# Designing a nanobody against a cytoplasmic protein from Spirochaetota

The target is a cytoplasmic protein from Spirochaetota, or possibly one domain of it. Its binding site is mostly helical, mixing aliphatic and aromatic side chains with several acidic ones.

Target sequence: MDIELLKKIAAYRMPFGKYSGRLLLQIPDEYFIWFSHKGYPEGELGEIMQIVYQLKVDGLTYLFDTLR

Starting nanobody: QVQLVESGGGVVQPGRSLRLSCAASGSIFSVFVMGWYRQAPGKQRELVASISSAGDRTNYADSVKGRFTISRDNSKNTMYLQMNSLKPEDTAVYYCYAYVITTTSSGRPLLTGYWGQGTQVTVSS

Co-folded model of the target and the binder:
């Protein structure tokens, strides 16, 4: 995964709901689990949420630790 | 355009071992994060194990830690699941999963994932 893609994912914020304004990487896993059952939002938000959740499941969020 | 083919499933007695394989075709294998999921009748599909594209990071469900080992051989385009000390609770259809995260030409992140057809593992005395 290239650095520009990592930066985009790492900077993405929730635009609504309980965690509005929060970086997606900082949202508790339980919120993603809730969306996984109800369906993710359409569009880029939903794509990035699915990516973030998949990386959490696989234990790969450390990839973002190298960003400044 | 990517195809995943599982093999190695079967019927075995408790305490025995099986080795599952997942062969990938149609794209560069080394770019994929890969994993094994399983689904028992009447249950939701659950993660069993996952492995990073380079093979340097693994993750396991608590129920299989110490008994199952995921590995990959990028030169053979194949991922493996070594299942030791099998229990009746391990009975399920086992699915190979592979994904890559890319960007579209407009810069939009995209997760593209592929599933195998599944292979039955039955642990019965």
């Amino acid at each position: 995964m290239d650095i520009e893609l990592l930066k985009k994912i790492a900077a993405y914020r929730m635009p609504f709901g309980k965690y509005s304004g929060r970086l997606l990487l900082q949202i508790p896993d339980e919120y993603f689990i809730w969306f996984s059952h109800k369906g993710y939002p359409e569009g880029e938000l939903g794509e990035i949420m699915q990516i973030v959740y998949q990386l959490k499941v696989d234990g790969l969020t450390y990839l973002f630790d190298t960003l400044r | 355009q990517v195809q995943l083919v599982e093999s190695g499933g079967g019927v075995v007695q408790p305490g025995r071992s099986l080795r599952l394989s997942c062969a990938a075709s149609g794209s560069i294998f080394s770019v994929f994060v890969m994993g094994w999921y399983r689904q028992a009748p009447g249950k939701q599909r659950e993660l069993v194990a996952s492995i990073s594209s380079a093979g340097d990071r693994t993750n396991y469900a608590d129920s299989v830690k110490g008994r199952f080992t995921i590995s990959r051989d990028n030169s053979k385009n194949t991922m493996y699941l070594q299942m030791n000390s099998l229990k009746p609770e391990d009975t399920a259809v086992y699915y190979c999963y592979a994904y890559v995260i890319t960007t579209t030409s407009s810069g939009r992140p995209l997760l593209t994932g592929y599933w195998g057809q599944g292979t039955q593992v039955t642990v019965s005395s």

Residues are numbered sequentially along each chain, without an antibody numbering scheme. All structures and binding outcomes here are computed predictions, with no measured affinities behind them. Each trial modifies the current lead, initially the starting nanobody, and is compared with it.

## CDR3 and CDR2 along the helices

Trial 1 changes the binder's R to L at position 57, P to I at position 109 and L to V at position 110, and the predicted grip is much looser. In the lead, R57 rests on target Y62, P109 nestles among target L5, K8, E44 and I48, and L110 only grazes the surface. The variant cannot be placed reliably, so its contacts offer no explanation.

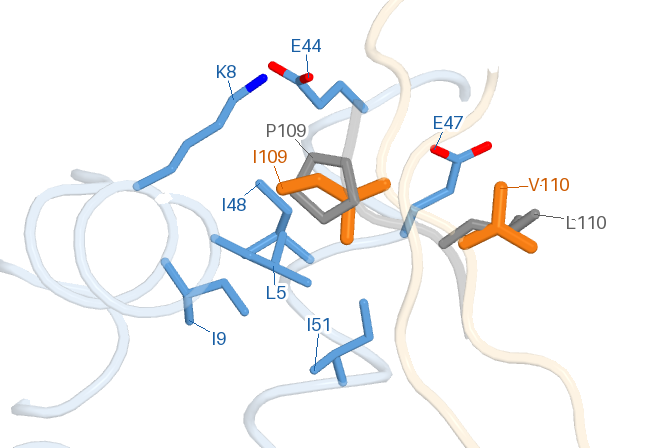
P to I at position 109 and L to V at position 110 near target L5, E44 and I48, with old side chains gray, new ones orange and target residues blue. In every panel, a dashed line is a polar contact in that particular model; the text counts only contacts that most of the models share.

Trial 2 substitutes L to V at position 110 and L to T at position 111, and the lead is by far the better predicted binder. L111 normally lies against target I51 and Q54. No dependable pose emerges, but a small, polar threonine would plausibly cover that surface poorly.

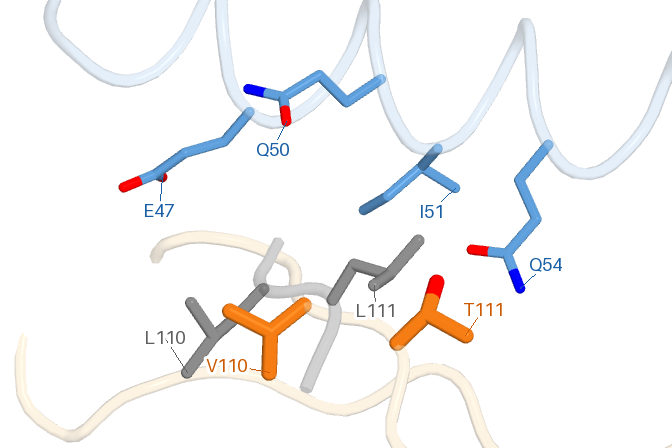
L to T at position 111 and L to V at position 110, beside target I51 and Q54.

Trial 3 carries S to D at position 50 and L to H at position 111, and the modelled complex appears far less stable, with no settled geometry. S50 in the lead hydrogen-bonds to target D58, which an aspartate might repel. Histidine also brings polarity to the contact with target I51.

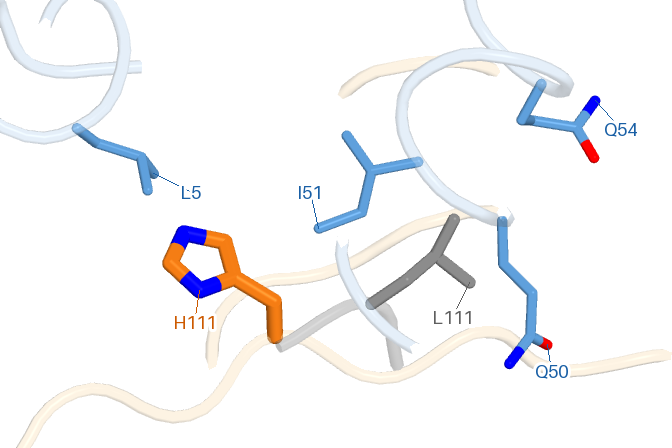
L to H at position 111, overlaid on the lead's pose near target I51 and Q54.

Trial 4 makes three substitutions, Y to F at position 99, T to K at position 103 and L to R at position 110, and predicted binding declines sharply. Phenylalanine lacks the hydroxyl that lets Y99 hydrogen-bond to target D58, while lysine replaces a threonine touching target L5. The pose is uncertain, and no single cause can be isolated.

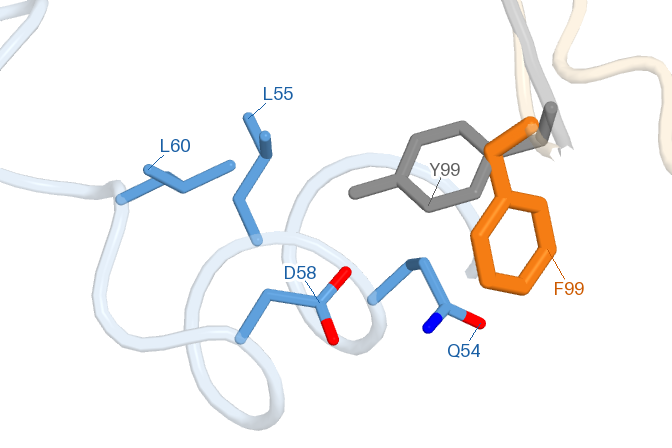
Y to F at position 99, overlaid on the lead's pose near target Q54 and D58.

Under trial 5, R to Y at position 57 and P to R at position 109, computed binding is much worse. The variant has no clear placement. A long, charged arginine may fit badly in the partly hydrophobic hollow beside target L5, K8 and I48.

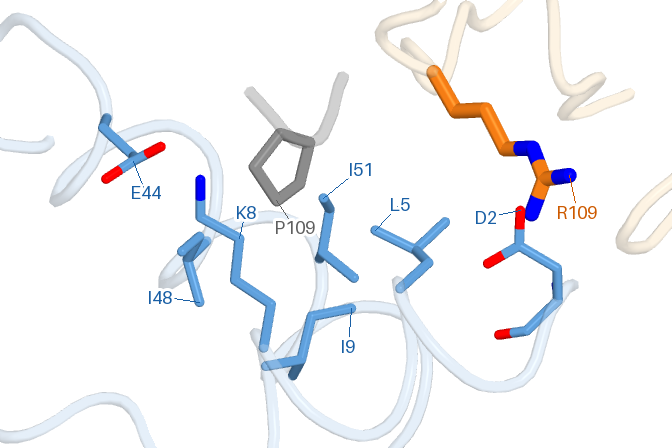
P to R at position 109, overlaid on the lead's pose among target L5, K8 and I48.

Trial 6 combines N to M at position 59, Y to G at position 99 and G to E at position 107, and the interface is predicted to be far poorer, with its pose unresolved. All three original residues hydrogen-bond to the target: N59 to the V57 backbone, Y99 to D58, and G107, through its own backbone, to K8. Glycine also removes the ring that covers target Q54 and D58.

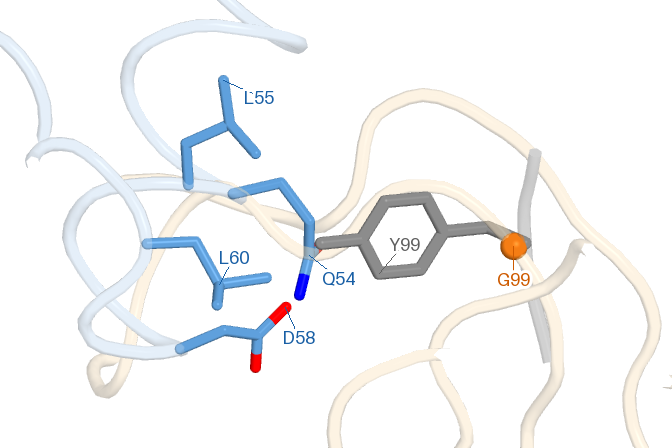
Y to G at position 99, overlaid on the lead's pose near target Q54 and D58.

After trial 7, R to Y at position 57 and R to Y at position 108, the binder is expected to hold more loosely. R108 lies against target G43 and E44, where positive charge may help. With no trustworthy pose and two arginines replaced, that remains conjecture.

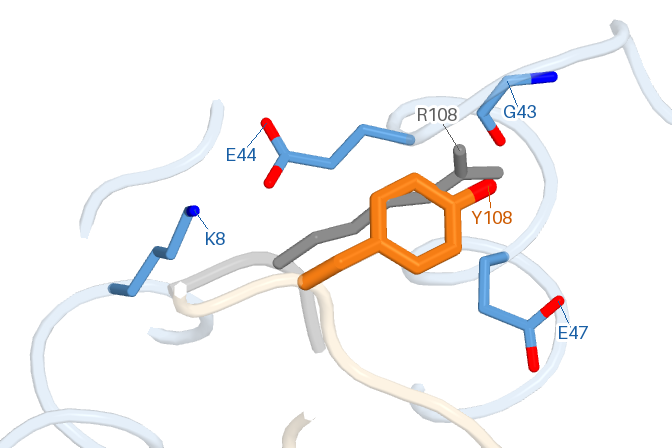
R to Y at position 108, beside target G43 and E44.

Trial 8 introduces R to L at position 57, T to R at position 103 and P to I at position 109, and the variant is by far the better predicted binder. The pose shifts. L57 covers target L63 as well as Y62, and R103 forms a salt bridge with target E44 despite the like charge of K8 nearby. I109 packs against target L5, E44, I48 and I51, and its backbone hydrogen-bonds to E47.

Elsewhere, binder F32 reaches target L6 and L55, and binder F29 gains a backbone hydrogen bond with target M1, while S50 and N59 give up contacts around target V57 and D58. Trial 1 also contains L57 and I109, which suggests that R103 matters, although the two variants differ at position 110 too. The variant becomes the current lead.

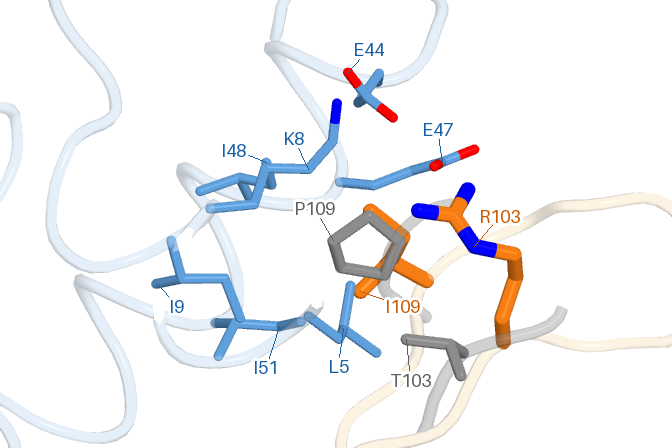
P to I at position 109 and T to R at position 103, among target L5, K8, E44 and I48.

## CDR1 and the surrounding hydrophobic surface

Trial 9 carries F to L at position 32, S to Y at position 50 and Y to R at position 99, and the modelled complex appears far less stable. In the current lead, F32 sits among target L6, L55, L63 and F64, S50 hydrogen-bonds to target Y62, and Y99 spans target L55, D58 and L60. The variant finds no reliable pose, perhaps because all three sites are disturbed together.

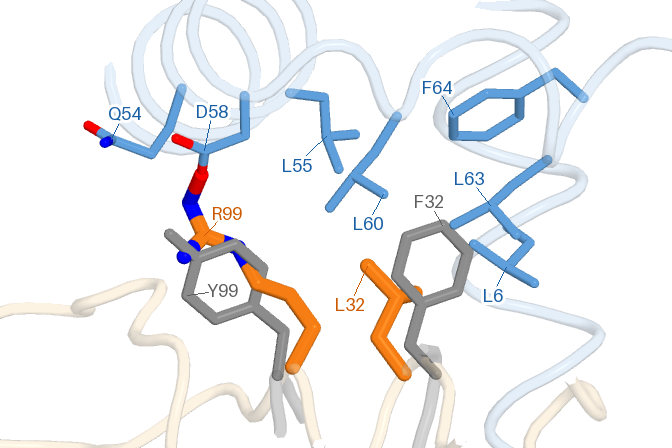
Y to R at position 99 and F to L at position 32, near target L55, D58 and L63.

Trial 10 substitutes L to R at position 57 and I to L at position 109, and predicted binding drops steeply. R57 hydrogen-bonds to target T66 and the L63 backbone but leaves Y62. L109 keeps target L5 and I48 and the bond to E47, yet loses E44 and I51. The new hydrogen bonds apparently do not repay the lost packing.

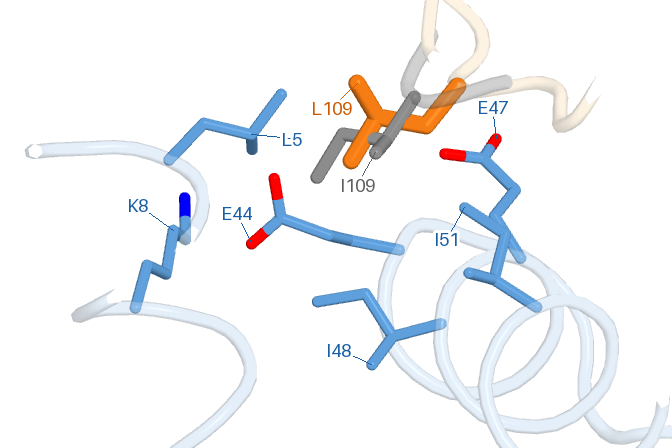
I to L at position 109, near target L5, E44, I48 and I51.

Under trial 11, F to M at position 29, V to Y at position 31 and F to L at position 32, computed binding is worse. M29 loses the backbone bond to target M1, which Y31, like the valine, only brushes. The smaller L32 no longer reaches target F64, suggesting that it underfills the patch. Binder Y37 also loses a hydrogen bond to target D58.

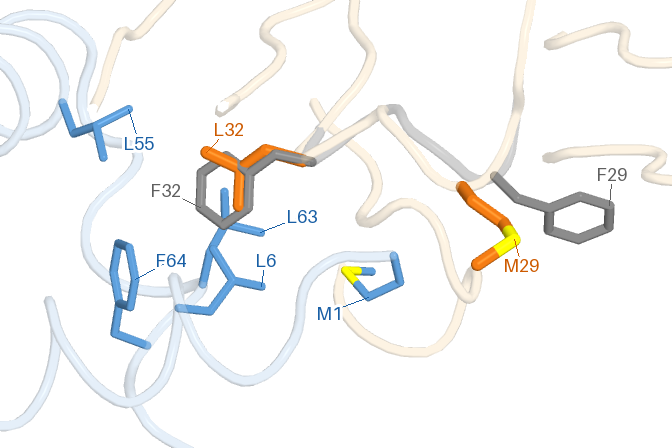
F to L at position 32 and F to M at position 29, near target M1, L63 and F64.

Trial 12 pairs F to V at position 32 with I to F at position 101, and the predicted interface is far poorer, with no convincing pose. Valine may leave a gap where F32 sits, while a rigid ring may crowd the space I101 occupies against target L5, L6, I9 and I51.

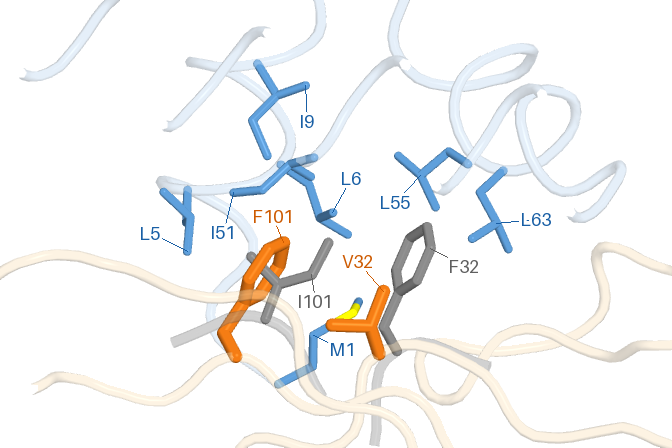
I to F at position 101 and F to V at position 32, near target L6, I9 and L55.

After trial 13, N to V at position 59 and I to E at position 109, the binder is expected to hold much more loosely. N59 in the lead touches target Y62. The variant's placement is uncertain, but glutamate at 109 would face both hydrophobic residues and the negative charges of target E44 and E47.

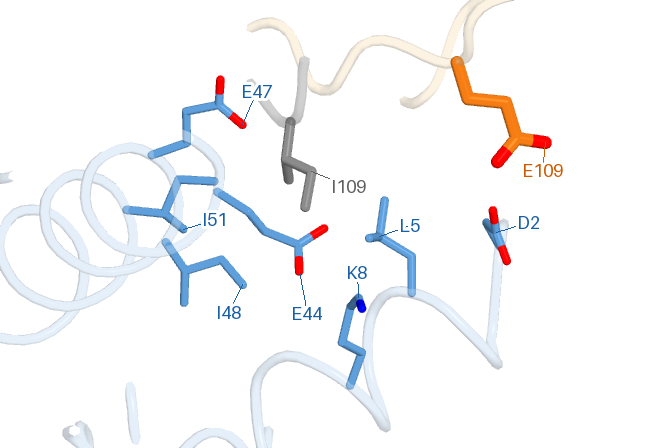
I to E at position 109, overlaid on the lead's pose near target E44, E47 and I48.

Trial 14 introduces F to W at position 32 and L to G at position 57, and the current lead is much the better predicted binder. W32 retains all the phenylalanine's partners and adds target M1, whereas G57 abandons target Y62 and L63. The missing leucine is the likelier cause, though tryptophan is not tested alone.

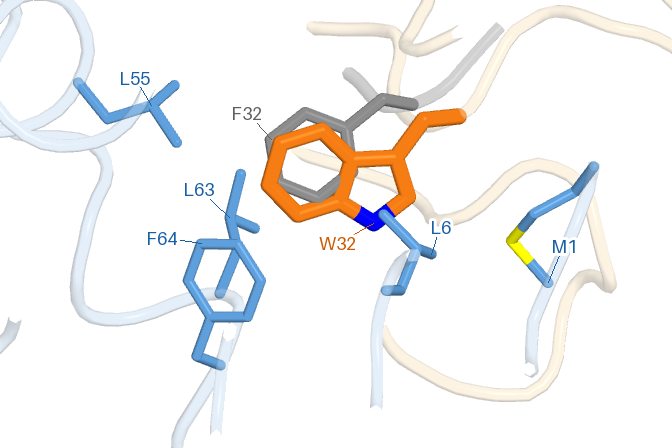
F to W at position 32, among target M1, L6, L55, L63 and F64.

## The rim and the adjoining core

Trial 15 carries L to R at position 57 and L to I at position 110, and the modelled complex appears far less stable, with no defined pose. L110 only skims target I51, so suspicion falls, as in trial 10, on replacing the leucine over target Y62 and L63.

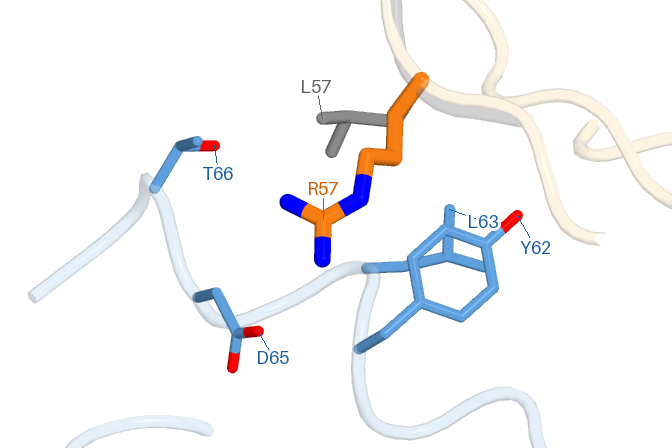
L to R at position 57, overlaid on the lead's pose near target Y62 and L63.

Trial 16 substitutes F to S at position 29 and L to V at position 110, and predicted binding improves. S29 preserves the bond with target M1, which involves only backbone atoms, and V110 still just grazes target I51. Binder F32 gains target M1, while Y99 and I101 lose target L55 and L6, respectively. These contacts do not explain the gain. Both substitutions pass into the current lead.

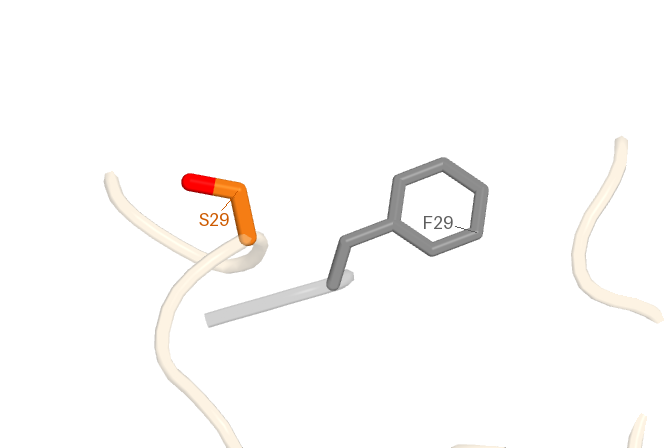
F to S at position 29, with no target residue near enough to be drawn.

Under trial 17, I to L at position 101 and L to Y at position 111, computed binding is worse. L101 keeps target I9 but trades L5 for I51. Y111 retains target I51, Q54 and L55 and adds a hydrogen bond to D58, while binder I109 slips off target E44. Again, an extra hydrogen bond seems not to offset altered packing.

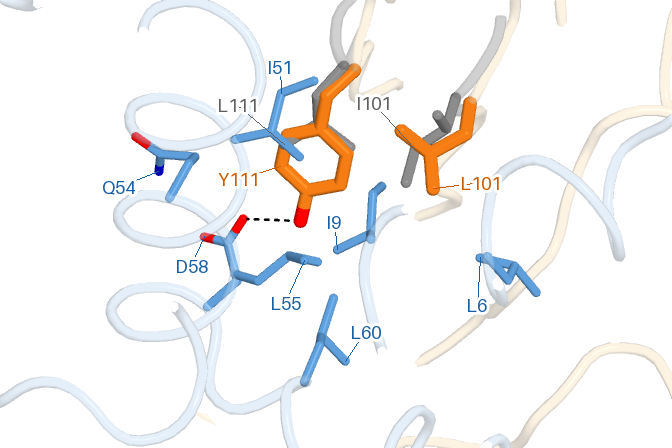
I to L at position 101 and L to Y at position 111, near target I9, I51 and D58.

Trial 18 combines L to F at position 57 with I to L at position 109, and the predicted interface is far poorer. F57 touches target T66 instead of Y62 and L63, and L109 again misses target I51. Both side chains remain hydrophobic, so shape probably matters as well as chemistry.

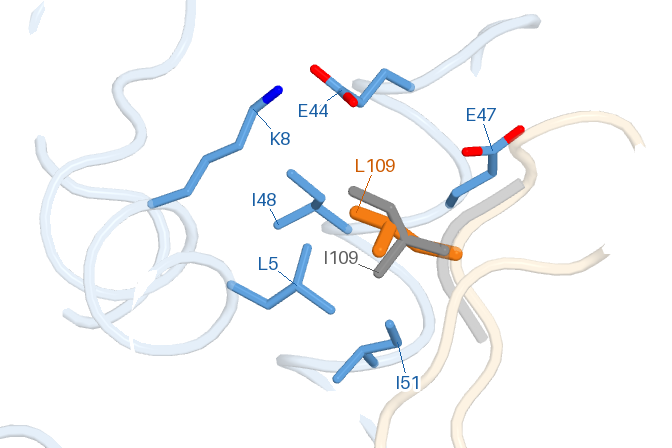
I to L at position 109, near target L5, I48 and I51.

After trial 19, V to I at position 31 and V to E at position 100, the binder is expected to hold more tightly. I31 still only brushes target M1, and neither residue at 100 makes a lasting target contact. Binder I101 regains target L6, so the benefit may be indirect, perhaps through loop positioning. Both substitutions are kept.

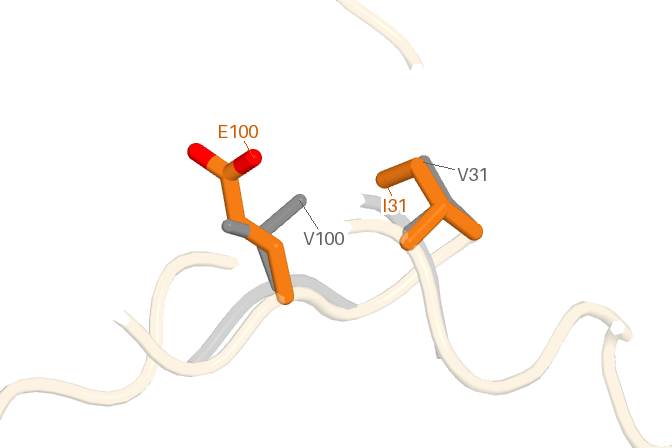
V to I at position 31 and V to E at position 100, with no target residue near enough to be drawn.

## What the target wants from a binder

The best design overall comes from trial 19 and is predicted to bind far better than the starting nanobody, with a confidently modelled interface. It carries the substitutions of trials 8, 16 and 19.

Final nanobody: QVQLVESGGGVVQPGRSLRLSCAASGSISSIFVMGWYRQAPGKQRELVASISSAGDLTNYADSVKGRFTISRDNSKNTMYLQMNSLKPEDTAVYYCYAYEITRTSSGRIVLTGYWGQGTQVTVSS

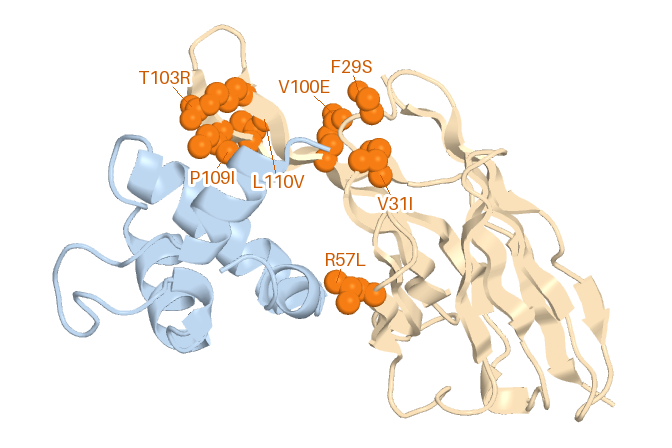
The final complex, with the target pale blue, the binder pale orange and side chains that differ from the start as orange spheres.

The predictions favor closely fitting hydrophobic side chains across the helices. Binder F32 supplies an aromatic ring for target L6, L55, L63 and F64, and L57 covers target Y62 and L63. In CDR3, I101 meets target L5, L6 and I9, I109 fits among L5, I48 and I51, and L111 lies on I51 and Q54. The favored polar partners are R103 for target E44, Y99 for D58 and S50 for Y62, supported by backbone bonds from binder positions 29 and 109.

The predictions disfavor smaller residues at 32, charge at 109, polar residues at 111, and losing the tyrosine at 99. Once the hydrophobic contacts are established, even swaps of isoleucine for leucine at 101 or 109, or of leucine for phenylalanine at 57, accompany declines. Positions 29, 31, 100 and 110, whose side chains contact the target little, appear to leave more room for adjustment. Every trial changes several residues, so these preferences are inferences from combinations.